The target was 7,8-dihydroneopterin aldolase from Muribaculaceae.

Target sequence: MKLTVSVDRMRLFARHGVSGQERRTGNLFEVSLTVSCPGAIEGAEADDLAHTVSYADLTELIRSEMSVPSQLIEHVAWRIARRVVADFPAVDAGSVTVSKLTPPCGAEMAAASVTLRWP

Starting antibody Fv, with each chain numbered sequentially: VH: QVQLVESGPALVKPTQTLTLTCSFSGFSLSTSFAAVSWIRQPPGKALEWLALIFVDDEKGYSSSLKTRLTISKDTSKSQVVLTMTNMDPVDTATYYCARGLGFTLDGEEDFALWGRGTLVTVSS VL: QPVLTQPPSASGTPGQRVTISCSGSSSNLGRYNISWYQQVPGTAPKLLIYGNKKRPSGVPDRFSGSKSATSASLAISGLQSEDEADYYCAAFRLGGTIIFVFGGGTKLTVL

Structure prediction before any mutation:
């Protein structure tokens, strides 16, 4: 039996971008984070919050990391993954997608995205 | 083989600045979420964490010693440097550098690995 | 940031099971990763347990860790004379402000 916890397409305003102007003006982003928590089954069986991975904690983690500007959204994804692995030892695998909506480039597109999976 | 070695030992006078270098080999900070930490232990007393640094220059400091500590790295030399200002006799301790806090992206174990320690004595 | 309290000493005889506690000062240890270190006098500490209950390769399975909302424990089963050492718990959290603190240590004597 396997348990996953997800934050799906969390929308945030943030200041990531290669150019200084991009970082000053900001952009709208979406973040999706899914984590695998085999050890969390015990908490689900017992109705015990102390043994679960809280999606509220994942949401706060995402908000905190997205508030620190970076040049590359790859680096933001990397920082989110590092925080998950460090702070949630019950997690054995995960996937984070960071999407910059309406990216300021020469192409017409809805978003530019990076996905980091681990292991 | 993976190894960390602290500079020293050192004798420092009160008010002087301590600089310690951790030289490491057999691993890289760049791909493993590895951090290098400094920890100290006064004679006969408990371990006290001082600071850590990651490959992207994210740093953490002991809240009680934050104003006296600076941590930096030189990845080309495989070195991490700790600076501690305004040394006092109570800062006499063995100082350790250590790698990792037990996590990696690859699913490999990243064990805390400790240097042998270096004695820093602060006396007039 | 939490203050971690350990008993200053513990003892047992060979073959027994001994537990060493690590209590948080204020509130919920659930936010923190607990690790345990063994230190033989005159040597550097050695990691025994990380991520609350995980064992690094090379650490015997007679060492085990557990954590509740307010405390953590290291258990040593099948106690051996070489287990005589100082034992430290530590609490770590990377998110937000980085927190890393050690407990005061427990001197384990094997009788």

All structures and changes in binding described here were predicted by computation, not measured.

## Design 1: heavy Asp56

Heavy Asp56 was changed to Tyr. In CDR-H2, the aspartate had lain against target His75 and Trp78 and formed a salt bridge with target Arg82. Predicted binding was greatly reduced, and the starting design remained the parent. The complex could not be modelled reliably, but losing the charge and adding a bulky ring probably both counted against it.

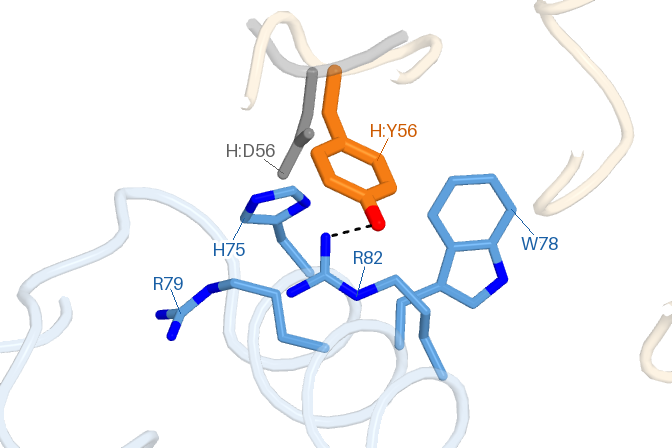
Heavy Asp56 to Tyr, with the old side chain in gray, the new one in orange, and target His75, Trp78, Arg79 and Arg82 in blue. These views use one predicted model apiece and draw its polar contacts as dashes; some don't hold up in repeat predictions, and the text doesn't count them.

## Design 2: heavy Asp56 and light Leu94

Heavy Asp56 to Gln was combined with light Leu94 to Phe. The aspartate had paired with target Arg82, while the CDR-L3 leucine had rested on target Arg82, Arg83 and Ala86, its backbone hydrogen-bonded to Asp87. This design was predicted to bind much more weakly and was discarded. No dependable binding arrangement emerged. Glutamine cannot form the salt bridge, and phenylalanine may have crowded the helix, so either change could have been responsible.

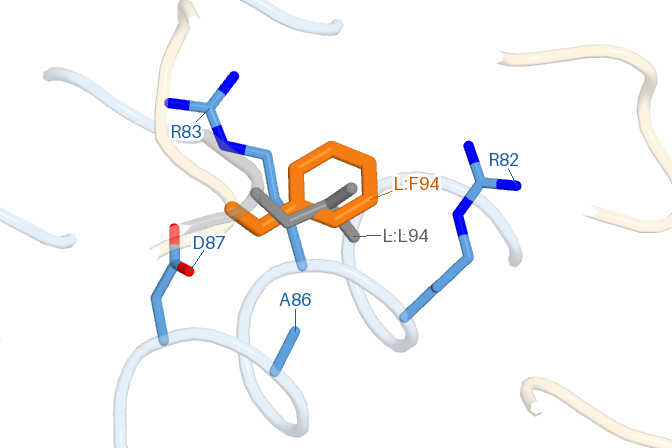
Light Leu94 to Phe, beside target Arg82, Arg83, Ala86 and Asp87.

## Design 3: heavy Val36 and light Asn28

The changes were heavy Val36 to Ile in CDR-H1 and light Asn28 to Ser in CDR-L1. Neither original residue had consistently touched the target. Predicted binding was improved, and this design became the parent. The new residues made no lasting contact either, so any benefit was presumably indirect, perhaps through loop positioning.

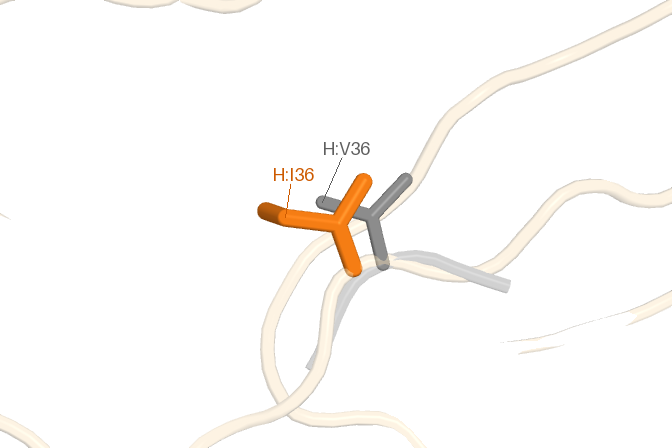
Heavy Val36 to Ile, with no target residue near enough to show.

## Design 4: heavy Phe54 and Glu109

Heavy Phe54 to Trp was paired with heavy Glu109 to Gly. The CDR-H2 phenylalanine had packed against target Arg82, whereas the CDR-H3 glutamate had no regular partner on the target. Predicted binding fell sharply, and the parent was kept. The antibody could not be placed with confidence. The larger ring may not have fitted beside target Arg82, although the glycine could also have disturbed CDR-H3.

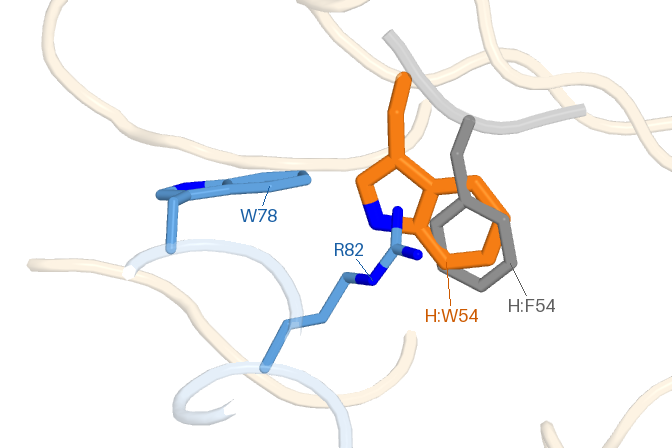
Heavy Phe54 to Trp, near target Trp78 and Arg82.

## Design 5: heavy Phe54 and light Lys54

Heavy Phe54 to Leu replaced the ring lying on target Arg82. Light Lys54 to Met replaced a CDR-L2 residue that had touched target Pro89 and hydrogen-bonded to its backbone. Predicted binding was reduced, and neither change was retained. The leucine only grazed target Arg82, and the methionine held no stable contact. Heavy Phe33 also lost its packing with target Ala81, as did heavy Phe103 with target Val85. Either change could have loosened the fit.

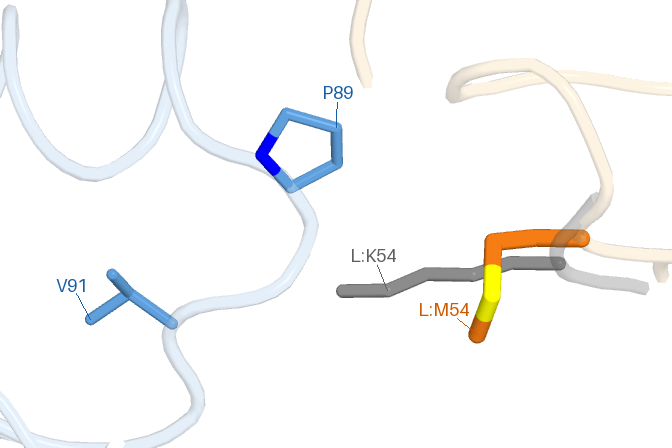
Light Lys54 to Met, beside target Pro89 and Val91.

## Design 6: heavy Glu58

Heavy Glu58 to Leu removed the second CDR-H2 salt bridge to target Arg82. The design was predicted to bind more tightly and became the parent. Leucine made only marginal contact with the arginine, and heavy Phe33 lost its packing against target Val85, so the contacts did not explain the gain. Possibly, with heavy Asp56 already paired to that arginine, a second carboxylate did not repay the cost of shedding its water.

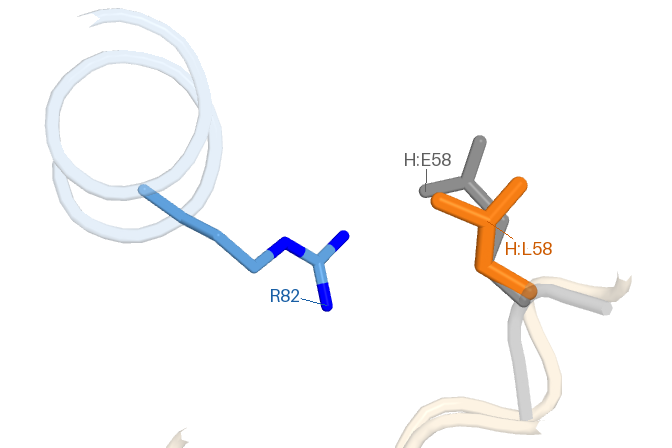
Heavy Glu58 to Leu, beside target Arg82.

## Design 7: heavy Phe54 and Leu105

This design carried heavy Phe54 to Val and, in CDR-H3, heavy Leu105 to Met. The original residues had packed against target Arg82 and Val85, respectively. Weaker binding was predicted, so the parent stood. Methionine preserved the contact with target Val85, but valine scarcely reached Arg82. Loss of the ring was the likelier cause, although the two changes were not tested separately.

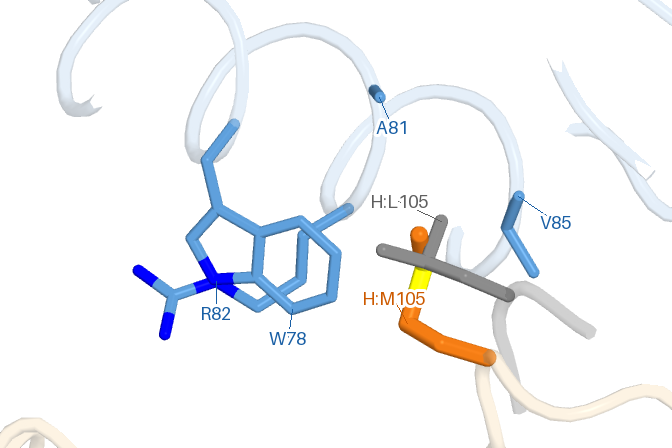
Heavy Leu105 to Met, with target Trp78, Ala81, Arg82 and Val85.

## Design 8: heavy Ala112

Heavy Ala112 to Ser added a hydroxyl at a CDR-H3 position with no sustained target contact. Predicted binding was essentially unchanged, and the alanine was kept. Serine did not engage the target either, which probably explained why this small change mattered so little.

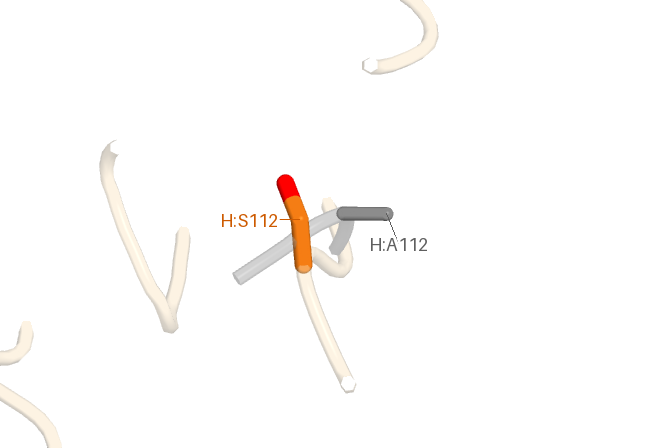
Heavy Ala112 to Ser, with no target residue close enough to appear.

## Design 9: heavy Phe54

Heavy Phe54, which lay against target Arg82, was changed to Ile. Predicted binding was greatly reduced, and the change was dropped. Isoleucine hardly touched the arginine, just as leucine and valine had hardly touched it. This single change isolated the importance of the phenylalanine. A flat ring can lie along an arginine side chain and attract its positive charge, an interaction that branched aliphatic residues apparently could not replace.

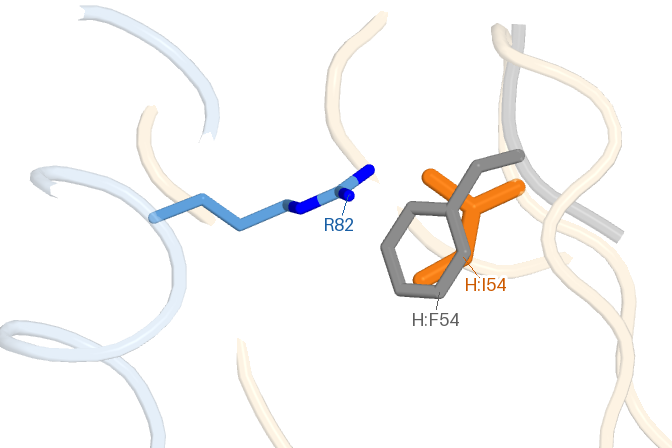
Heavy Phe54 to Ile, beside target Arg82.

## Design 10: light Phe92 and Gly95

Light Phe92 to Trp and light Gly95 to Ala enlarged two CDR-L3 residues. The phenylalanine had brushed target Ala86, and the glycine backbone had hydrogen-bonded to target Asp87. The design was predicted to bind far more weakly and was set aside. Tryptophan packed more fully against target Ala86 and alanine kept the hydrogen bond, leaving the loss unexplained by contacts. Either larger residue might have strained the loop.

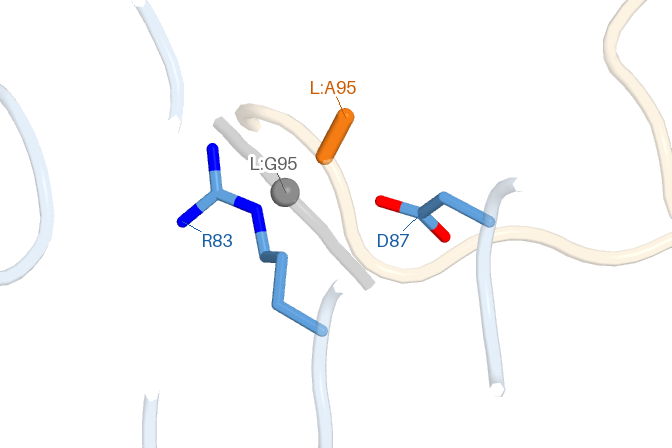
Light Gly95 to Ala, near target Arg83 and Asp87.

## Design 11: heavy Ser32 and Thr104

Heavy Ser32 to Gly in CDR-H1 accompanied heavy Thr104 to Gly in CDR-H3. The serine had made no persistent target contact, and the threonine had only skimmed target Val85. Predicted binding improved, and both changes passed into the new parent.

Heavy Gly32 still lacked a steady contact, and heavy Gly104 still skimmed target Val85. Elsewhere, heavy Phe33 regained its packing against that valine, while light Arg31 lost a salt bridge to target Asp57. Greater backbone freedom may have let the neighbouring hydrophobic residues settle, but neither glycine could be credited alone.

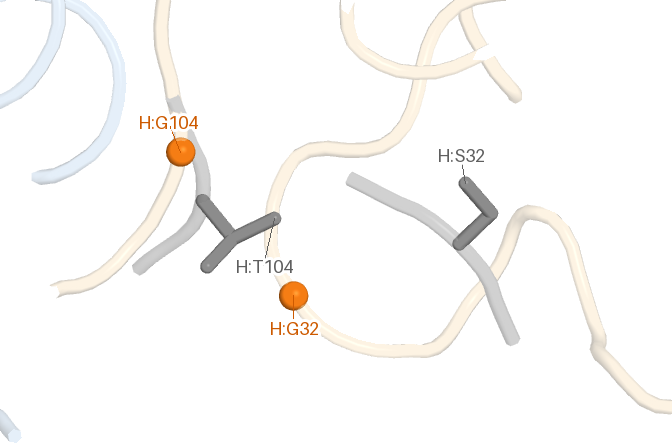
Heavy Thr104 to Gly and heavy Ser32 to Gly, with no target residue near enough to draw.

## Design 12: heavy Leu105 and light Asn52

Heavy Leu105 to Thr was combined with light Asn52 to Ala in CDR-L2. In the parent, the leucine had rested against target Val85 and Trp118, and the asparagine had lightly touched target Pro89. Predicted binding was about unchanged, and the parent was retained. Threonine made glancing contacts with target Val85, Trp118 and Pro119, while alanine made no regular contact. The original contacts seemed to contribute little, unless the two changes offset each other.

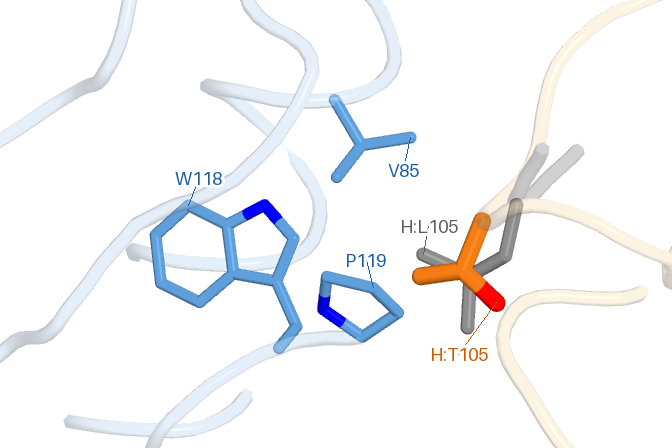
Heavy Leu105 to Thr, with target Val85, Trp118 and Pro119.

## Design 13: heavy Leu58

Heavy Leu58 to Ala shortened a side chain that had only just reached target Arg82. Predicted binding was reduced, so leucine stayed. Alanine remained in faint contact with the arginine, and heavy Leu105 lost its packing against target Trp118. Meanwhile, light Asn33 gained a hydrogen bond to the backbone of target Asp87, and light Lys54 gained packing against target Pro89. The comparison suggested that leucine offered useful nonpolar bulk, beyond simply lacking the charge of glutamate.

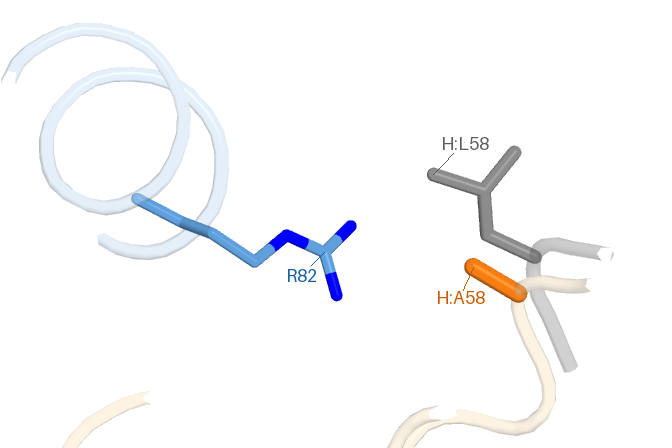
Heavy Leu58 to Ala, beside target Arg82.

## Design 14: light Gly95

Light Gly95, whose backbone had hydrogen-bonded to target Asp87, was changed to Tyr. Much weaker binding was predicted, and the parent was kept. Tyrosine preserved the bond and added contact with target Arg83, but heavy Phe103 lost its packing against target Val85. Together with design 10, this suggested that the loop needed the small size or backbone freedom of glycine.

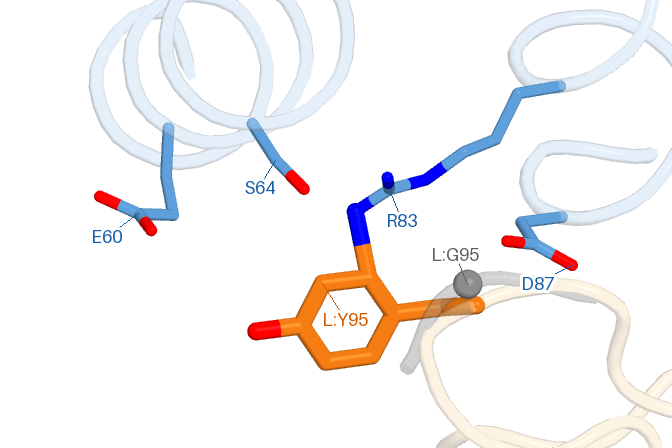
Light Gly95 to Tyr, with target Glu60, Ser64, Arg83 and Asp87.

## The final design and the target's preferences

Design 11 was the best overall and was predicted to bind much more tightly than the starting antibody. It carried heavy Ser32 to Gly, Val36 to Ile, Glu58 to Leu and Thr104 to Gly, together with light Asn28 to Ser.

Final sequence: VH: QVQLVESGPALVKPTQTLTLTCSFSGFSLSTGFAAISWIRQPPGKALEWLALIFVDDLKGYSSSLKTRLTISKDTSKSQVVLTMTNMDPVDTATYYCARGLGFGLDGEEDFALWGRGTLVTVSS VL: QPVLTQPPSASGTPGQRVTISCSGSSSSLGRYNISWYQQVPGTAPKLLIYGNKKRPSGVPDRFSGSKSATSASLAISGLQSEDEADYYCAAFRLGGTIIFVFGGGTKLTVL

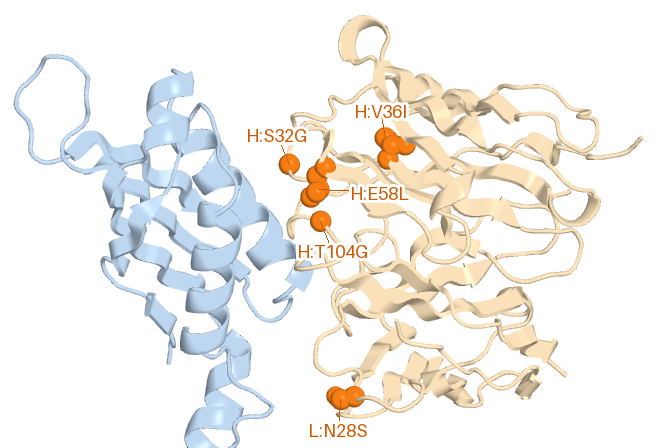
The final complex, with the target in pale blue, the antibody in pale orange and the side chains that differ from the start as orange spheres.

The predictions favored a binder that covered the target helix from His75 to Asp87, with Arg82 as its focus. That arginine was best served by a carboxylate at heavy Asp56, a phenyl ring at heavy Phe54, and nonpolar packing from heavy Phe33 and light Leu94. Heavy Phe33 also covered target Trp78, Ala81 and Val85, and heavy Val55, Phe103 and Leu105 extended this hydrophobic surface. The backbones of light Leu94 and Gly95 hydrogen-bonded to target Asp87, while light Asn33 and Lys54 bonded to the target backbone at Ala86 and Pro89, respectively. Heavy Phe33, Val55 and Phe103 and light Asn33 were never varied, so their roles rested on modelled contacts alone.

The favored changes all lay around this core. Leucine was preferred to glutamate or alanine at heavy position 58, and the other gains came from paired changes at positions with little or no target contact. The predictions argued against replacing heavy Asp56, exchanging heavy Phe54 for an aliphatic residue or possibly a larger ring, and adding a side chain at light Gly95, even one that made a new contact.